# Reading a minibinder's interface with Lysophospholipase L1

A lysine on a helix of Lysophospholipase L1, from Bacillaceae, shows how much a single target residue can offer: its charged tip forms hydrogen bonds and salt bridges, and its hydrocarbon stem gives nonpolar groups something to lean on. Our 74-residue minibinder meets this lysine and the surrounding helical surface with strands and loops. Nothing here is measured; all structures and effects on binding are computed predictions.

Target sequence: MKTMQRPKVISPGFFGSVIAADSRRTVFDFHNEVLIAKQAHIDFLFIGDSITEMWDTETYFGGKGNRIVNRGIGGDMTPYMLKRFDADCVQLKPKYAIMKIGINNLWTLDAPVKEERKEQTKLLAEVVSDIAEMVRKAKDGGIIPVVCSLLPTNIETNMQTVIRNELVLKINEQLKELVRNENIPFVNYHPHLTELDGKTLRQELADDGLHPHVLGYDIMAEVLREELERQNITI

Starting binder: MRVRRGDEIVVTFDGEEFIAIATDDDENLYSFVKDGKTYVVKINEESGRIFIFDADDMSLVATNSADNSWRRRR

The predicted pose of the binder on its target:
Amino acid sequence: MKTMQRPKVISPGFFGSVIAADSRRTVFDFHNEVLIAKQAHIDFLFIGDSITEMWDTETYFGGKGNRIVNRGIGGDMTPYMLKRFDADCVQLKPKYAIMKIGINNLWTLDAPVKEERKEQTKLLAEVVSDIAEMVRKAKDGGIIPVVCSLLPTNIETNMQTVIRNELVLKINEQLKELVRNENIPFVNYHPHLTELDGKTLRQELADDGLHPHVLGYDIMAEVLREELERQNITI
Amino acid sequence: MRVRRGDEIVVTFDGEEFIAIATDDDENLYSFVKDGKTYVVKINEESGRIFIFDADDMSLVATNSADNSWRRRR
């Protein structure tokens, strides 16, 4: 006779009183318990911020025998994704972790007080090093990490759009170096979403200059499938 | 353990020791100067890893090795 027991589940708890990464903590803790209790095999886990959360990955990639799990959180940043990474990725043991995070770290470029704006190199260091640590955690857990480029932006009401897009390019160059050194896949969405300048998000791909809608996600899905296919991975 | 602006660590960069100073609260971000050039340092306390960036071109110039490390001054 089997005893009815709940599995041990990692939870990072709440990070603070007004932290975006906390907004889905309860839902993810419940869903993580079910996945572990049912011993679900996960092929692809998407983890990231609002661009991941808002991506209907089941509609785009479901129905092909793969189990796809989405752990995107709107407003998330690399430090908080790193803190939740064991809970929302590593313990779930997906075969592949598709990671896209970092654009929200650049919010401090927009701080209304100039003295509160963090220097660009510090922002880049934060994003790249936190992603490197998540890559290490995934590999130590037997998970194949897949790192995605940050997307271009085109926020019309933001005077810092040029500076942000330049920093995005620099971050993406460092992410390419990271993935080469780690011998892991890199999904480079960025050049497929830019205007002819190679820097600015094409206006027709998002209503707010940041969050892609269906036309932007269609391009992202094609880029993802092509890169994974090159790696002999079918999504 | 929360980092405070002004906290110090010892960074070994290419075999030479520097005092790196925390530039922001709560960030594990430090900077030091070598030969007039500023470097930005990110550490991960859990793993013990260090990442050293050139502040001018934002390139990663060093990670953990025998000649690149960090320690607390305690």

Each mutant is compared with the incumbent, the best design so far.

## Leu29→His

Q: Binder Leu29, on strand 3, only grazes target Lys118, Lys122 and Ala125. What does histidine do here?

A: The mutant ranks far lower, and no reliable pose emerges. A polar ring may be a poor neighbour for alanine and the lysine stems.

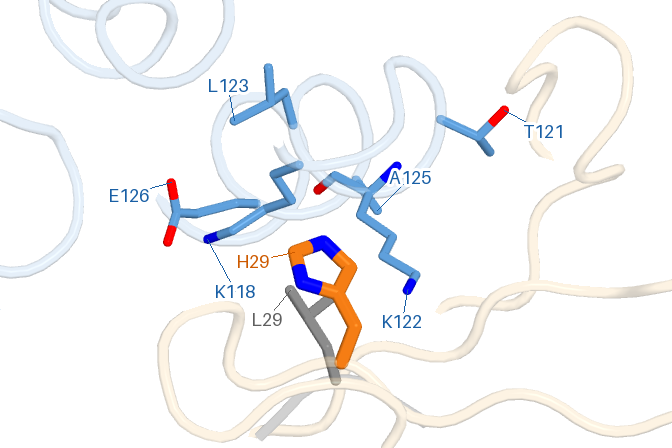
Leu29→His on the incumbent's pose near target Lys118, Lys122 and Ala125, with the old side chain gray, the new one orange and target residues blue. In every panel, a dashed line is a polar contact in that particular model; the description keeps to bonds found in a majority of the models.

## Glu27→Asp

Q: In a binder loop, Glu27 forms a salt bridge with target Lys118 and lies near the like-charged Glu126. How does a shorter acid fare?

A: It ranks worse, with its placement uncertain. Aspartate keeps the charge but may lack the reach to pair with Lys118.

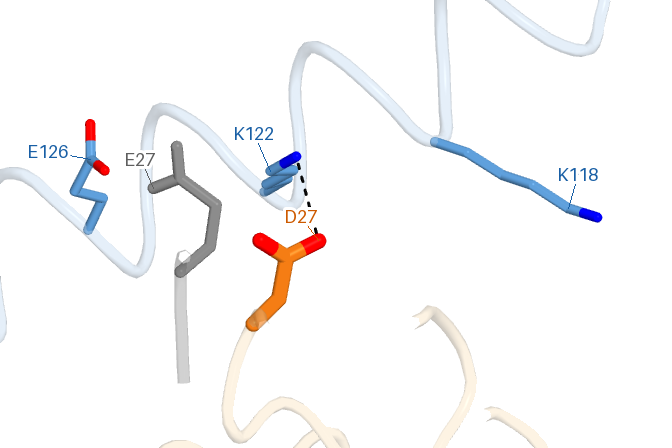
Glu27→Asp beside target Lys118, Lys122 and Glu126.

## Met58→Leu

Q: Binder Met58, on strand 6, rests against target Gln120, Thr121, Leu124, Leu167 and Lys170. What if it becomes leucine?

A: The ranking is essentially unchanged, so methionine stays. Leucine still touches Thr121, Leu124 and Lys170, which may be enough. Elsewhere, target Lys122 loses binder Thr23 and Val40 as partners and gains Leu29.

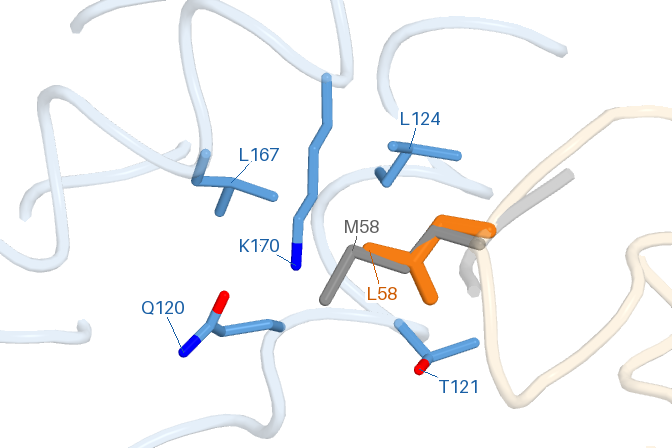
Met58→Leu among target Gln120, Thr121, Leu124, Leu167 and Lys170.

## Val40→Leu

Q: From binder strand 4, Val40 contacts target Thr121 and Lys122. What follows from a longer hydrophobic side chain?

A: The modelled interface deteriorates, leaving no dependable pose. The space plausibly fits compact valine better, and valine's branching also suits a strand.

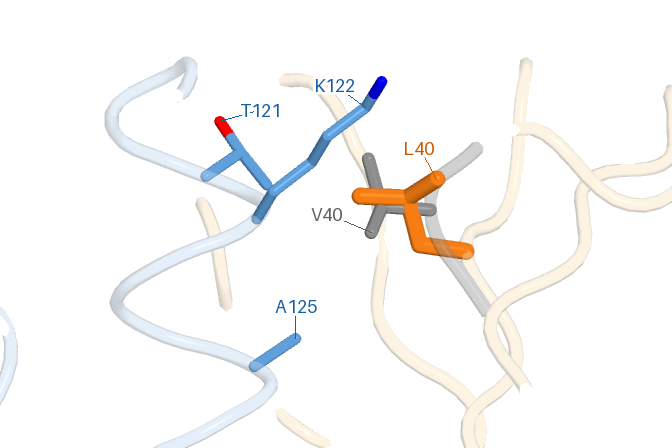
Val40→Leu facing target Thr121, Lys122 and Ala125.

## Met58→Trp

Q: Return to binder Met58, lying against target Thr121, Leu124 and their neighbours. How does tryptophan compare?

A: It is far inferior by the score, and the binder cannot be placed with confidence. Since leucine is tolerated, the likely trouble is the bulk and rigidity of the double ring.

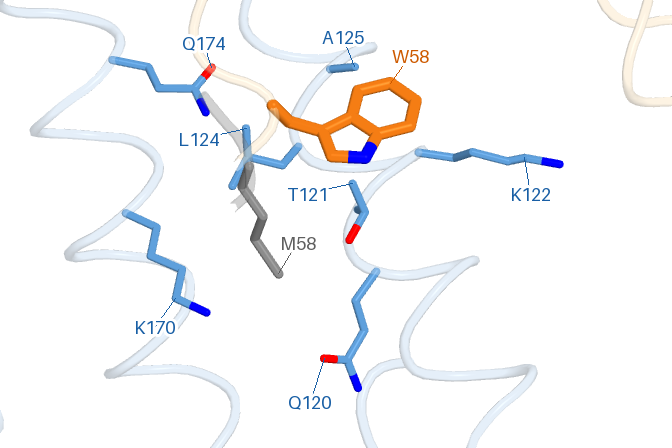
Met58→Trp near target Gln120, Thr121, Leu124, Lys170 and Gln174.

## Leu60→His

Q: Binder Leu60, on strand 6, makes a backbone hydrogen bond with target Gln174. Does a switch to histidine matter?

A: The mutant ranks far worse and has no trustworthy pose. Histidine has the same backbone atoms, so that bond alone does not explain the result.

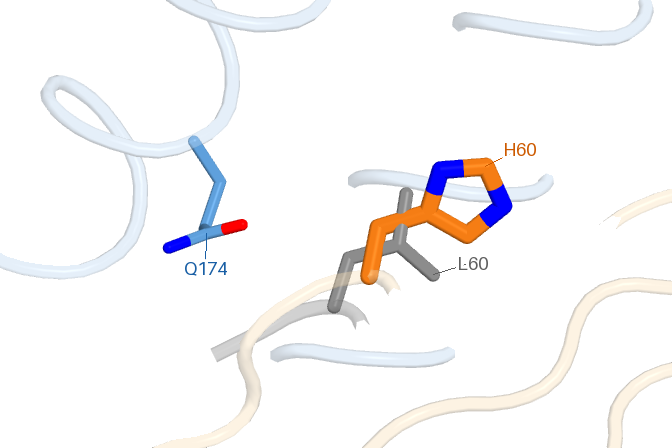
Leu60→His next to target Gln174.

## Leu60→Tyr

Q: What about tyrosine at binder position 60, beside that same backbone bond to target Gln174?

A: This too ranks far lower, with the complex unresolved. Both replacements are rings, which perhaps disturb how the strand sits against the target.

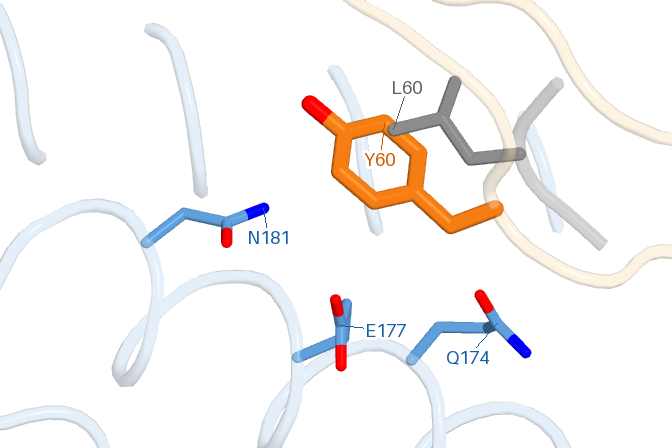
Leu60→Tyr with target Gln174, Glu177 and Asn181.

## Thr23→Ile

Q: Thr23, in a binder loop, both touches and hydrogen-bonds to target Lys122. What happens with the similarly branched isoleucine?

A: The mutation is expected to reduce affinity sharply. There is no secure pose to inspect, but losing the hydroxyl that accepts the lysine's hydrogen bond is a reasonable suspect.

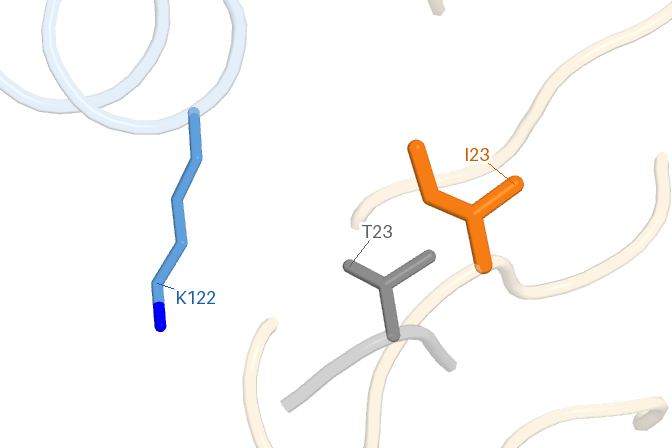
Thr23→Ile beside target Lys122.

## Glu46→Ser

Q: Binder loop residue Glu46 forms a salt bridge with target Lys137 but also sits near the acidic Asp86. Where does neutral serine leave the balance?

A: The design ranks far worse, and its docking is uncertain. The attraction to Lys137 probably outweighs any repulsion from Asp86.

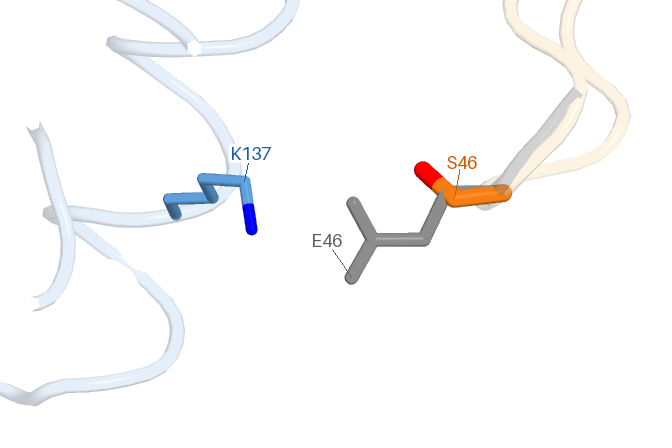
Glu46→Ser overlaid on the incumbent's pose, with target Lys137.

## Glu27→Val

Q: Binder Glu27 also has mixed company, pairing with target Lys118 while lying near Glu126. What does valine bring?

A: The modelled interface deteriorates severely, with no convincing arrangement of the chains. Taken with the milder setback for aspartate, this suggests that both charge and reach count here.

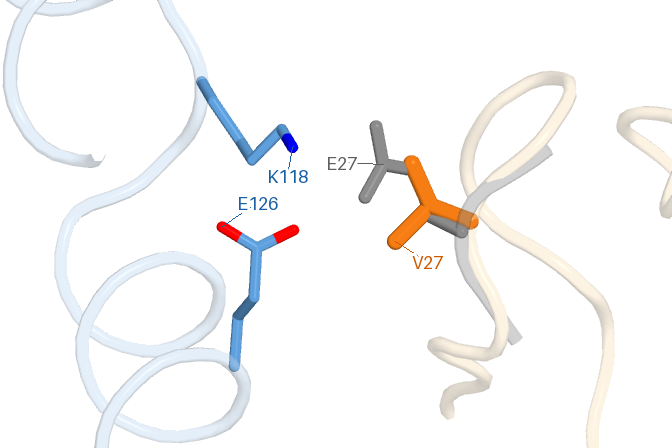
Glu27→Val overlaid on the incumbent's pose, with target Lys118 and Glu126.

## Phe51→Tyr

Q: On binder strand 5, Phe51 lies against target Ser129 and Ala132. What does adding a hydroxyl do?

A: The mutant ranks far higher and replaces the starting design as the incumbent. Tyr51 keeps those contacts and also touches target Glu133, forming a hydrogen bond with it. Binder Met58 loses contact with target Leu167. The gain likely arises because the ring preserves its fit while the hydroxyl finds a carboxylate, a good hydrogen-bond acceptor.

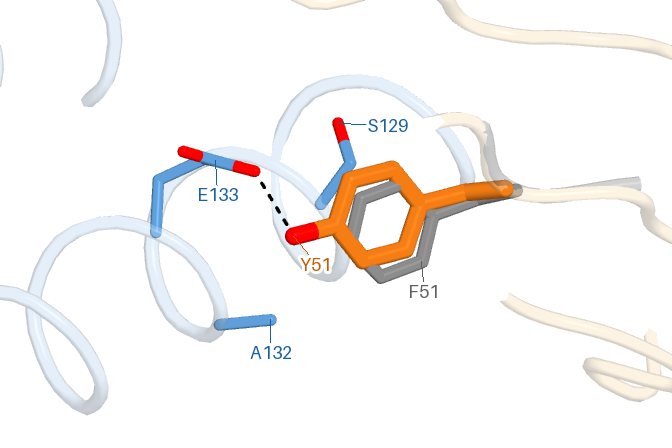
Phe51→Tyr against target Ser129, Ala132 and Glu133.

## Phe53→Tyr

Q: Along the same binder strand, Phe53 covers target Leu124, Ala125 and Val128. With Tyr51 carried forward, what does a hydroxyl do here?

A: The result is far inferior by the score, and no pose is well supported. These target side chains are all nonpolar, so the hydroxyl may be shielded from water without gaining a partner. The same substitution can have opposite effects on neighbouring patches.

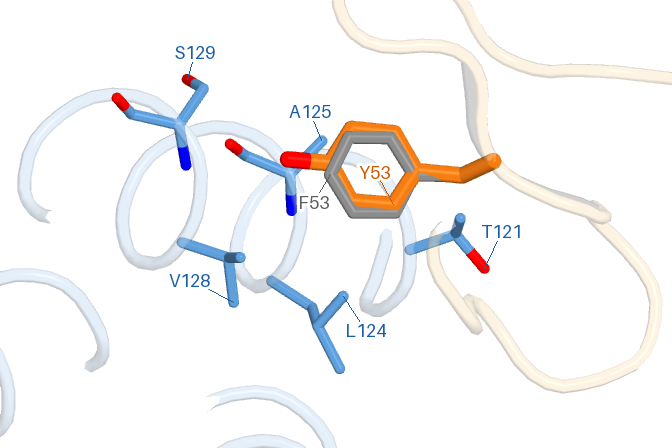
Phe53→Tyr overlaid on the incumbent's pose, near target Leu124, Ala125 and Val128.

## Arg49→Glu

Q: Binder Arg49, on strand 5, lies against target Glu133 and forms a salt bridge with it, close to the positive Arg136. What if we reverse its charge?

A: The mutant ranks far lower. Glu49 touches both target residues and now pairs with Arg136. Binder Asp24 and Glu27 lose their bridges to target Lys122 and Lys118, although binder Glu46 is no longer near target Asp86. The new pairing apparently cannot repay the lost bridges and the cost of placing an acid against Glu133.

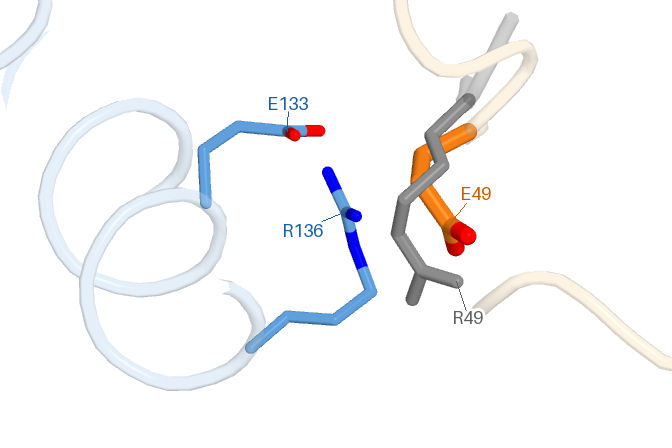
Arg49→Glu with target Glu133 and Arg136.

## Met58→Leu with Tyr51 in place

Q: In the incumbent, binder Met58 touches target Gln120, Thr121, Leu124 and Lys170. How does leucine fare in this setting?

A: It ranks better and is kept. Leu58 contacts just Thr121 and Leu124. Binder Glu27 moves its salt bridge from target Lys118 to Lys122, which loses its bridge to binder Asp24. Binder Arg5 approaches the like-charged Lys118, while binder Glu46 draws away from target Asp86.

These mixed shifts do not clearly explain the gain. Less flexible leucine may suit the fit that comes with Tyr51, since the same mutation is neutral alongside Phe51.

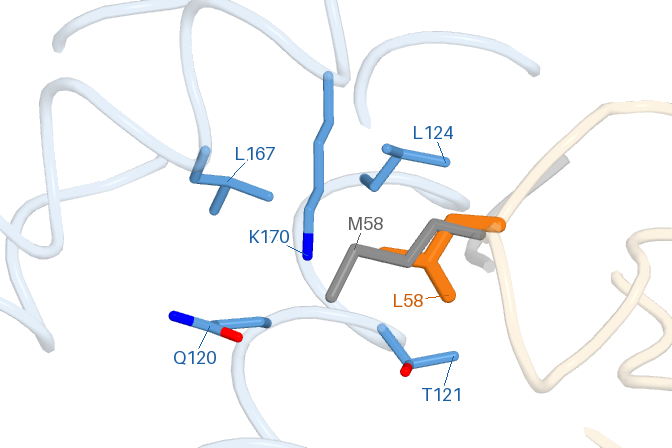
Met58→Leu amid target Gln120, Thr121, Leu124, Leu167 and Lys170.

## Leu29→Phe

Q: Binder Leu29 now leans on target Lys122. What do you expect from phenylalanine?

A: The modelled interface improves, and this mutant becomes the incumbent. Phe29 also rests on Lys122, which regains its hydrogen bond with binder Thr23 and its salt bridge with Asp24. Binder Glu27 returns from Lys122 to target Lys118, and binder Arg5 is no longer close to that lysine.

A broad nonpolar ring may steady the stem of Lys122 so that its tip meets those partners. Histidine's poor showing, though in the starting design, suggests that a ring alone is not enough.

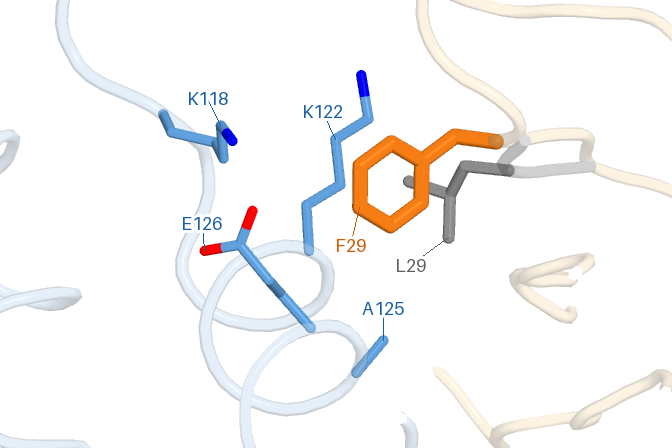
Leu29→Phe near target Lys118, Lys122, Ala125 and Glu126.

## Leu29→Phe + Phe51→Tyr + Met58→Leu

The best design overall carries these three mutations. It ranks far higher than the start, and its interface is predicted with confidence.

Final binder: MRVRRGDEIVVTFDGEEFIAIATDDDENFYSFVKDGKTYVVKINEESGRIYIFDADDLSLVATNSADNSWRRRR

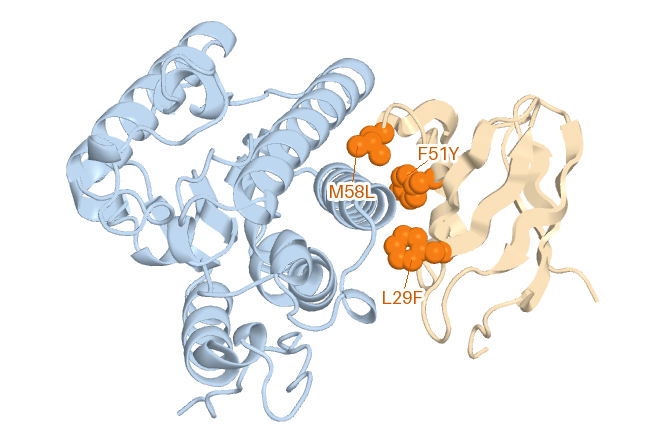
The whole complex, with the target pale blue, the binder pale orange and the side chains of Leu29→Phe + Phe51→Tyr + Met58→Leu as orange spheres.

## What this target wants from a binder

The predictions favor aromatic side chains matched to their surroundings. Binder position 51 prefers tyrosine, within reach of target Glu133. Phenylalanine is preferred at 53, over target Leu124, Ala125 and Val128, and at 29, against target Lys122. Modest aliphatic side chains suit the other strand positions tested for size: Val40 and Leu58 by target Thr121, and Leu60 by target Gln174.

Around this packing, the predictions favor keeping the polar partners: binder Thr23 and Asp24 for target Lys122, a full-length glutamate at 27 for Lys118, Glu46 for Lys137 and Arg49 for Glu133.

They disfavor histidine at binder position 29, a hydroxyl at 53, loss of the hydroxyl at 23, extra bulk at 40 or 58, and histidine or tyrosine at 60. They also argue against giving up a salt bridge merely to escape a nearby like charge.